The target is the galactosamine-specific IIA component of a Lactobacillus phosphotransferase system (PTS). The site considered here is mostly helical and mixes nonpolar side chains with polar and charged ones.

Target sequence: MAEKELILISHGKMAEGVKASAELIMGEQEHVHTVCLLPSEGPDDFKKKFEDQISGMNIDDVTVFADLMGGTPANVVSRLIMGGQKIHLISGMNLPLVIEWLNSQMSGAESDYVTAGKAGIVDVTEMLANMKK

Starting minibinder, 85 residues: SLTLKEKEAQLKEIVKEYPDNEEIRRPFEYFAFYYEMSKRLAAALAAIDDDDPDYETMAKFVAQLRHMARIFYYIVLRTVRKLQQ

The two are predicted to dock like this:
């Protein structure tokens, strides 16, 4: 069975921060990787780093979470997908989304990542107010 | 499959075996928070009519809290397996 891989991509080091937070909670995650667009870099710099990162992976087993739809990281990967790469790309990443992916790997269950990522954003103030009813 | 109550009982035994391990204690505390909050909100949900304007919102909160509890249960189990290797 080919191992599944998750690549987090972002403007700046957000991807590294999200990975570090997930590892604080769950321990080391060897199949979670990051590619960051640094302030001095353009799309070609990012593309090369991304292609280096996925080198040797089975592309059918690669999932990518991006920070922002329409930003340079997501657009570079989107162009690879339009060119034929079978990468699964989701934007608007948050820590609940990464946790959901890790849970799906642990359990083997399929997940609707868009639904899970959205559900991970919770109005906690509202939730607490409803507990007083 | 185990209920959340049965999962809680299992995790309490694991925590006793790893009393100073933050990689066990932290996800267990998150499980405990989500499970406890799910119970409180489920009790509040049971006290209102199903036509209350907050009913669907409260039901979604209960479902999400239970989902997160189940995730952190499996996080603890995976962490234990890694420590035993």
């Amino acid at each position: 069975m080919a191992e599944k891989e998750l690549i987090l991509i972002s403007h700046g080091k957000m991807a590294e921060g999200v990975k570090a937070s997930a590892e604080l909670i769950m321990g080391e995650q060897e199949h979670v990787h990051t590619v960051c667009l640094l302030p001095s870099e353009g799309p070609d710099d990012f593309k090369k780093k991304f292609e280096d990162q996925i080198s040797g992976m089975n592309i059918d087993d690669v999932t990518v979470f991006a920070d922002l739809m329409g930003g340079t990281p997501a657009n570079v990967v989107s162009r690879l997908i339009m060119g034929g790469q079978k990468i699964h790309l989701i934007s608007g990443m948050n820590l609940p989304l990464v946790i959901e992916w890790l849970n799906s790997q642990m359990s083997g269950a399929e997940s609707d990542y868009v639904t899970a990522g959205k559900a991970g954003i919770v109005d906690v103030t509202e939730m607490l107010a409803n507990m007083k009813k | 499959s185990l209920t959340l109550k049965e999962k809680e009982a299992q995790l309490k035994e694991i925590v006793k075996e790893y009393p100073d391990n933050e990689e066990i204690r932290r996800p267990f505390e998150y499980f405990a928070f989500y499970y406890e909050m799910s119970k409180r909100l489920a009790a509040a949900l049971a006290a209102i009519d199903d036509d209350d304007p907050d009913y669907e919102t409260m039901a979604k909160f209960v479902a999400q809290l239970r989902h997160m509890a189940r995730i952190f249960y499996y996080i603890v189990l995976r962490t234990v397996r890694k420590l035993q290797q």

All structures and binding outcomes here are computational estimates, and none has been measured. Each step compares a variant with the parent, meaning the best design so far. The starting binder cannot be placed on the target with confidence, so its contacts are unknown.

The first step pairs M37Q, in binder helix 2, with D52M, in a loop. With these mutations, the complex is predicted to form less readily. The variant has no reliable placement either, so neither mutation can be singled out, and both are dropped.

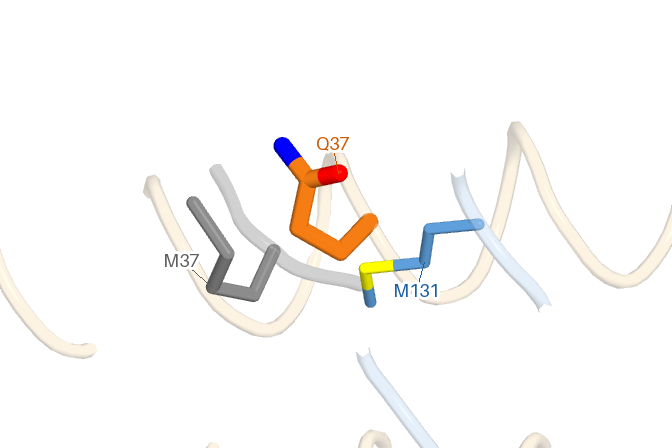
M37Q is shown with target Met131, with the old side chain in gray, the new one in orange and the target residue in blue. Only one of the repeated predictions is pictured each time, with dashes for its possible hydrogen bonds; the text goes by what most predictions agree on, which may be fewer bonds.

Once P27D is introduced in helix 2, the modelled interaction weakens. Replacing proline can make a helix more regular, but the binder's position stays uncertain and no contact explains the result. Pro27 stays.

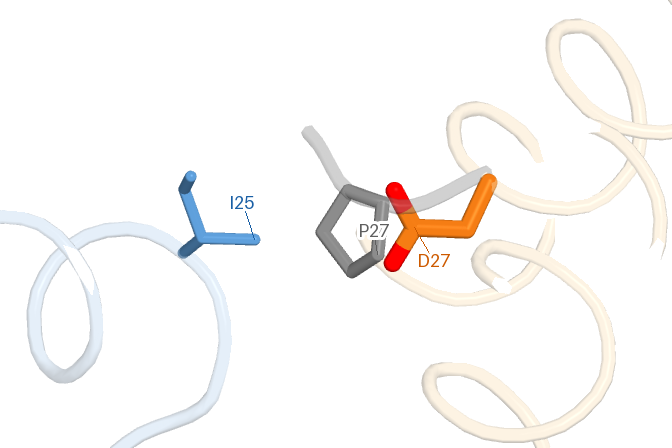
P27D is shown with target Ile25.

With R26Y, also in helix 2, predicted affinity falls. A flexible, positive side chain becomes an aromatic ring, but without a dependable binding geometry the cause is unclear. Arg26 is kept.

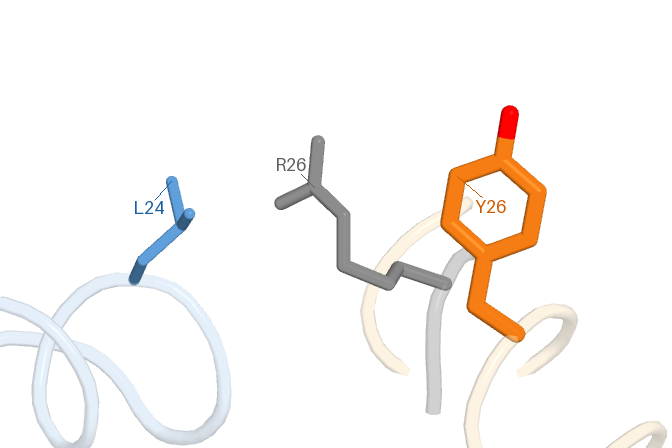
R26Y is shown with target Leu24.

If helix 2 takes L41Y, the complex is expected to form less readily. Tyrosine is bulkier and more polar than leucine, though the model is too uncertain to show whether either property matters. Leu41 remains.

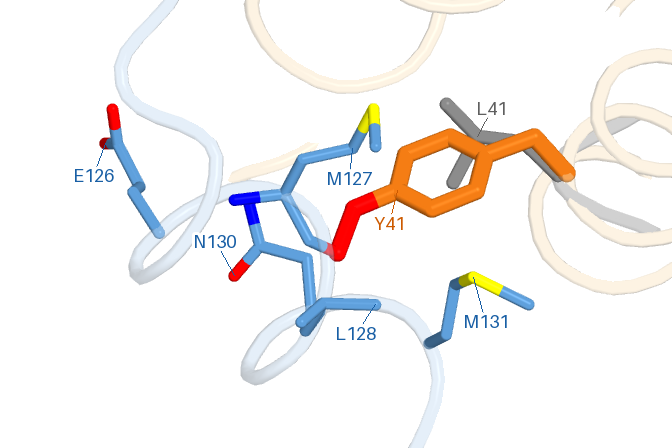
L41Y is shown with target Met127, Asn130 and Met131.

Once F61L and T79L enter helix 3 together, the computed interaction weakens. The binder still has no settled position, and the two effects cannot be separated. Neither mutation is retained.

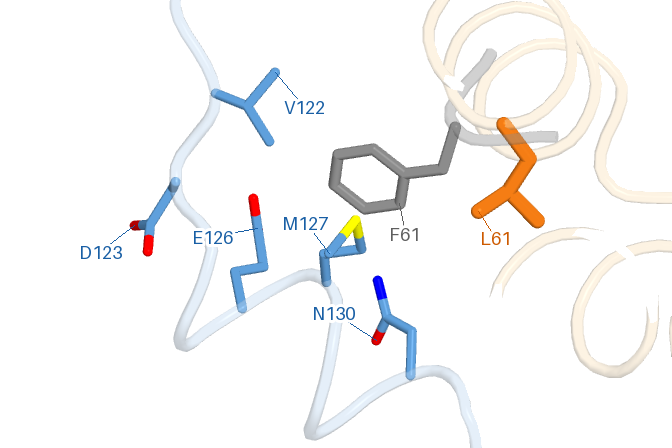
F61L is shown with target Val122, Glu126 and Met127.

With Q64F in helix 3, predicted affinity holds about steady. The added ring brings no trustworthy placement, and the parent is unchanged.

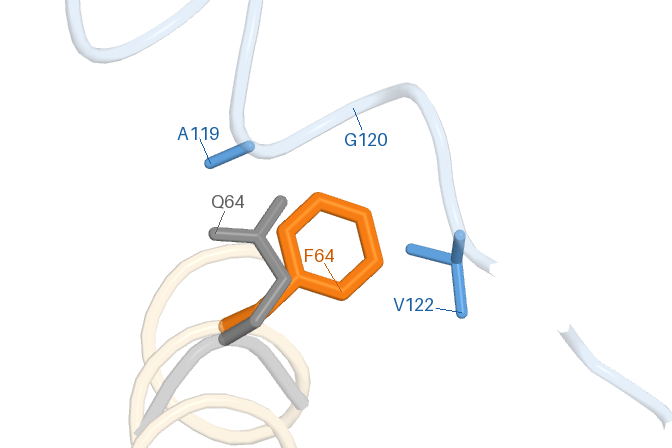
Q64F is shown with target Ala119, Gly120 and Val122.

If the binder undergoes P27F, the complex is predicted to form less readily. An aromatic residue has now fared poorly at this helix 2 position, as an acidic one did, again with no contacts to say why. Proline stays.

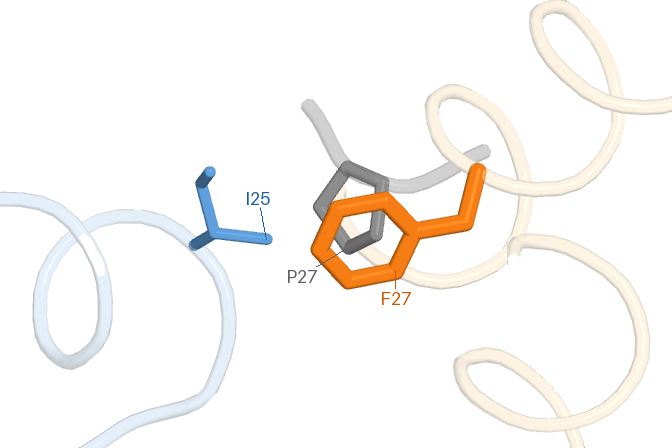
P27F is shown with target Ile25.

Once R78H is introduced in helix 3, the modelled interaction strengthens. The binder now takes a credible position, with its His78 resting against target Met106. A compact ring may suit that nonpolar side chain better than a long, charged arginine does. This variant becomes the parent.

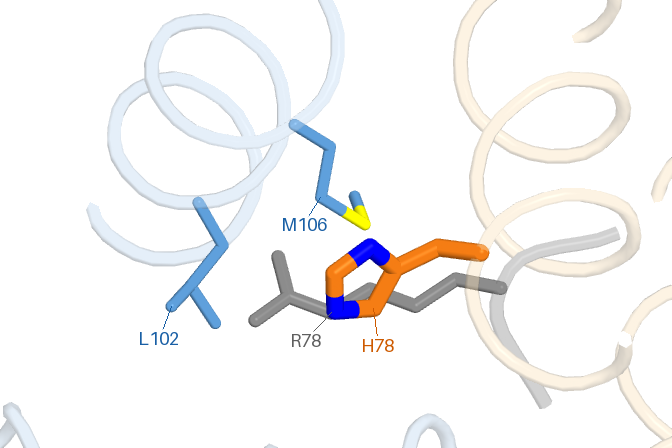
R78H is shown with target Leu102 and Met106.

With F61N in helix 3, predicted affinity rises. Binder Phe61 lies against target Val122, Glu126 and Met127, whereas the smaller Asn61 touches only Met127. Contacts appear elsewhere, however: binder Ala44 meets target Met131, binder Asp54 meets target Asn130, and binder Asp52 forms a salt bridge with target Lys133. Removing the ring may let this region settle closer. Leucine is also smaller than phenylalanine, but its earlier test included T79L and used a different parent. F61N is carried forward.

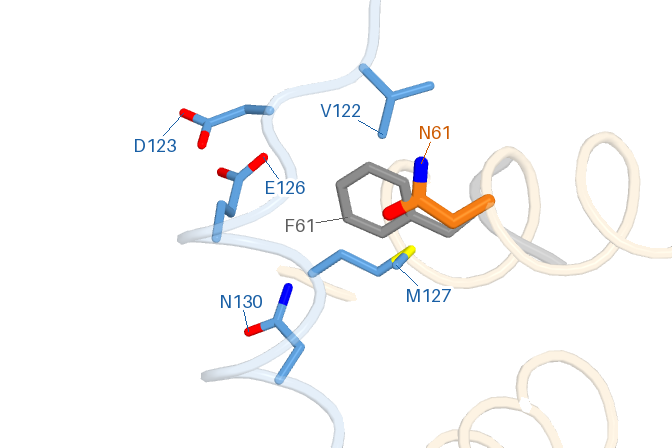
F61N is shown with target Val122, Glu126 and Met127.

If helix 3 takes Y74N, the complex is expected to form far more readily. Binder Tyr74 only grazes target Asn103, while Asn74 makes a hydrogen bond to it. Amides can both donate and accept hydrogen bonds, and the shorter side chain probably puts its polar group at a better distance. The mutation joins the parent.

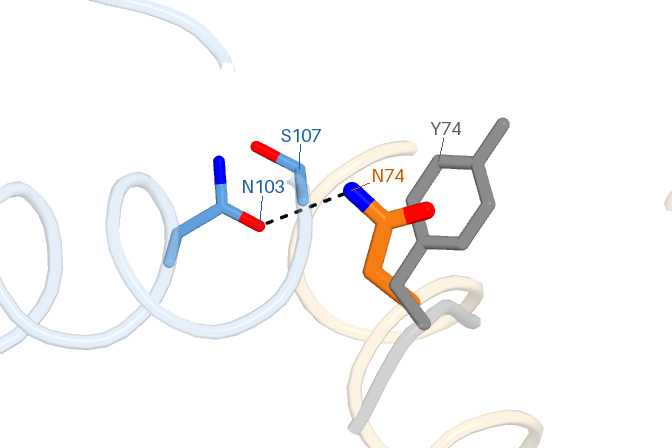
Y74N is shown with target Asn103 and Ser107.

Once Y30F in helix 2 and I75K in helix 3 are introduced, the computed interaction strengthens. Binder Tyr30 hardly reaches target Ile25, but Phe30, lacking the hydroxyl, sits against it. Binder Lys75 keeps isoleucine's contacts with target Met26 and Met106 and adds a hydrogen bond to the Met26 backbone, as a hydrocarbon stem with an amino tip can. Binder Ile48 also gains contact with target Lys133, and binder Phe72 with target Met26. Either mutation could account for the gain, and both are kept.

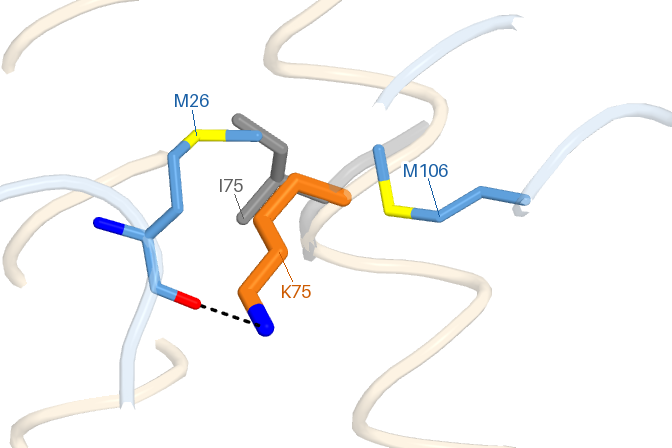
I75K is shown with target Met26 and Met106.

With D54T and I71F in helix 3, predicted affinity falls sharply. Binder Thr54 still touches target Asn130 and avoids aspartate's like-charge approach to target Glu126, but it trades a salt bridge with target Lys133 for a hydrogen bond. Binder Ile71 contacts target Ile99 and Asn103, and the larger Phe71 also reaches Met26, Leu102 and Met106.

Elsewhere, binder Glu23 and Met68 gain contacts with target Gly27 and Ile99, respectively. Yet binder Asn74 loses its hydrogen bond, and binder Met58 and Phe72 part from target Lys133 and Met26. The ring may displace useful neighbors, or the salt bridge may be missed. Either way, new contacts do not guarantee a better design, and the pair is dropped.

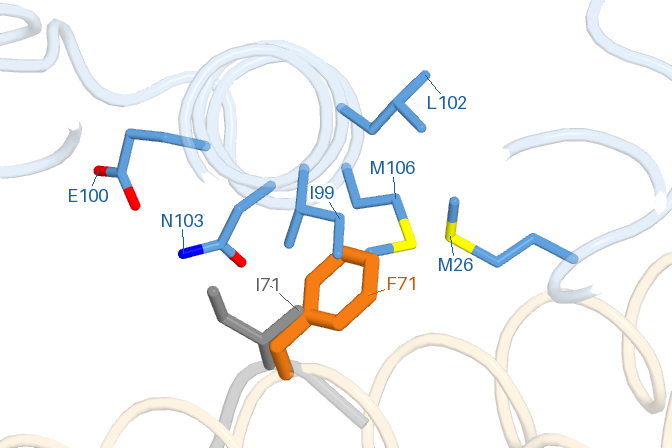
I71F is shown with target Met26, Ile99, Leu102, Asn103 and Met106.

If the binder undergoes D52E in the loop and K75R in helix 3, the complex is predicted to form far less readily. Binder Arg75 reproduces lysine's contacts. Binder Glu52, although still negative, loses the salt bridge to target Lys133 and finds no lasting partner, and binder Met58 also leaves that lysine. This suggests that length matters at position 52, though a cost from arginine cannot be excluded. The parent stands.

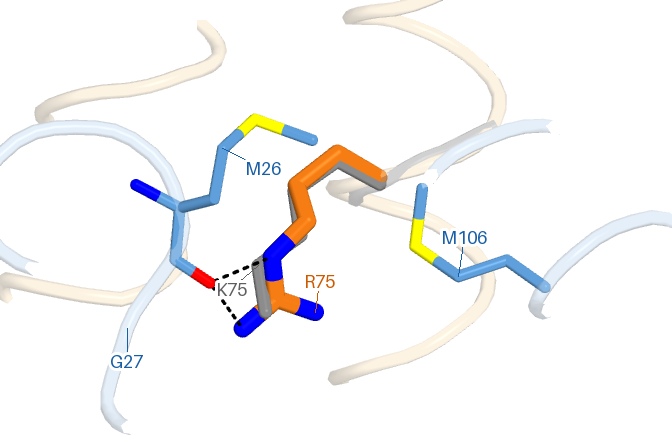
K75R is shown with target Met26, Gly27 and Met106.

Once H78Y is introduced in helix 3, the modelled interaction persists essentially unaltered. Both rings lean on target Met106, so they appear to serve the same role. His78 stays.

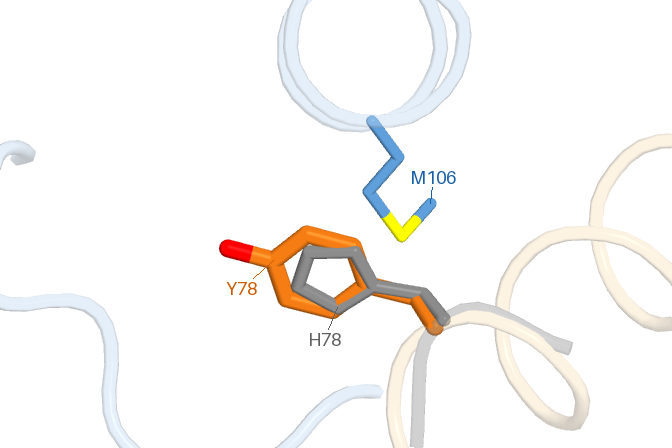
H78Y is shown with target Met106.

With F72E in helix 3, predicted affinity drops steeply. Binder Phe72 covers target Ile25 and Met26, whereas Glu72 makes no stable contact. Binder Arg26 also loses its hydrogen bond to the backbone of target Leu24, while binder Phe30 and Ile48 separate from target Ile25 and Lys133. Burying a charge against nonpolar groups is costly, which plausibly unsettles this patch and the wider interface. Phe72 is retained.

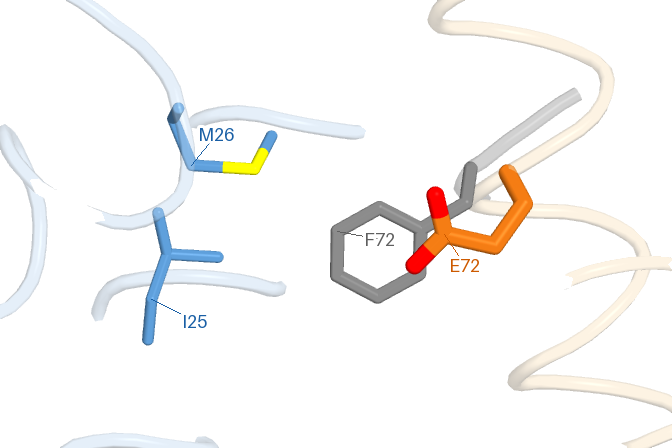
F72E is shown with target Ile25 and Met26.

If helix 3 takes F72M and K75A, the complex is expected to form about as readily. Binder Met72 still touches target Ile25, and binder Ala75 still touches target Met106, but both give up target Met26, including the backbone hydrogen bond. Binder Glu23 gains target Gly27, while binder Leu65 loses target Met127. Methionine may preserve enough nonpolar surface where glutamate could not, and the lysine's hydrogen bond seems dispensable in this pairing. The parent is unchanged.

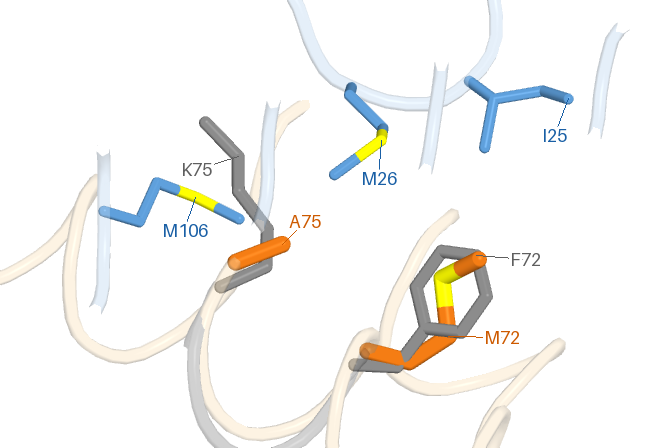
F72M and K75A are shown with target Ile25, Met26 and Met106.

Once D52T is introduced in the loop, the computed interaction weakens. Neutral Thr52 cannot form aspartate's salt bridge and makes no lasting contact, and binder Ile48, Asp54 and Met58 stop packing against target Lys133. This single mutation suggests that Asp52 holds the lysine where those neighbors can reach it. Aspartate stays.

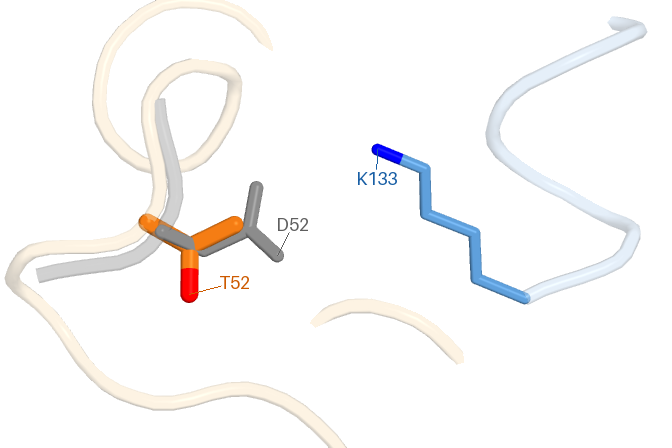
D52T is shown with target Lys133.

The best design overall carries Y30F, F61N, Y74N, I75K and R78H. It has a confidently modelled interface and is predicted to bind far better than the start.

Final sequence: SLTLKEKEAQLKEIVKEYPDNEEIRRPFEFFAFYYEMSKRLAAALAAIDDDDPDYETMAKNVAQLRHMARIFYNKVLHTVRKLQQ

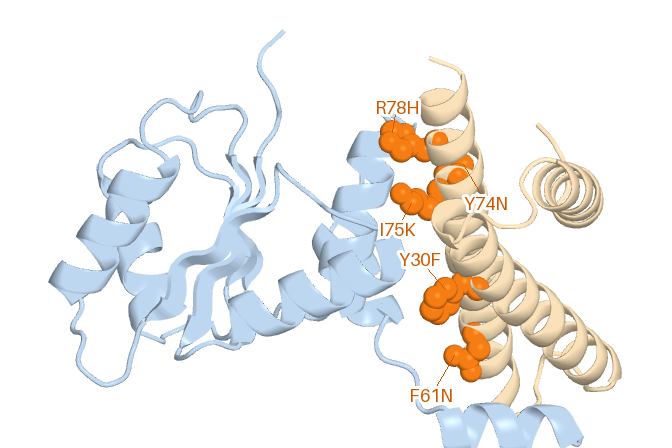
The final complex is shown with the target in pale blue, the binder in pale orange and the side chains that differ from the start as orange spheres.

Against this target, the predictions favor nonpolar cover for Ile25 and Met26, supplied by binder Phe30 and Phe72, and a ring at binder position 78, histidine or tyrosine, against target Met106. Binder Met37, Leu41, Ala44 and Leu65 cover a second nonpolar patch around target Met127 and Met131, beside which asparagine is preferred to phenylalanine at binder position 61. The favored polar partners are short: binder Asn74 for target Asn103, and binder Asp52 for target Lys133.

The predictions argue against a negative charge at binder position 72, tyrosine at 74 and loss of the Asp52 salt bridge. Less firmly, because the evidence comes from paired mutations or uncertain placements, they also disfavor a longer acid at 52, extra bulk at 71, tyrosine at 26 or 41, and replacing Pro27.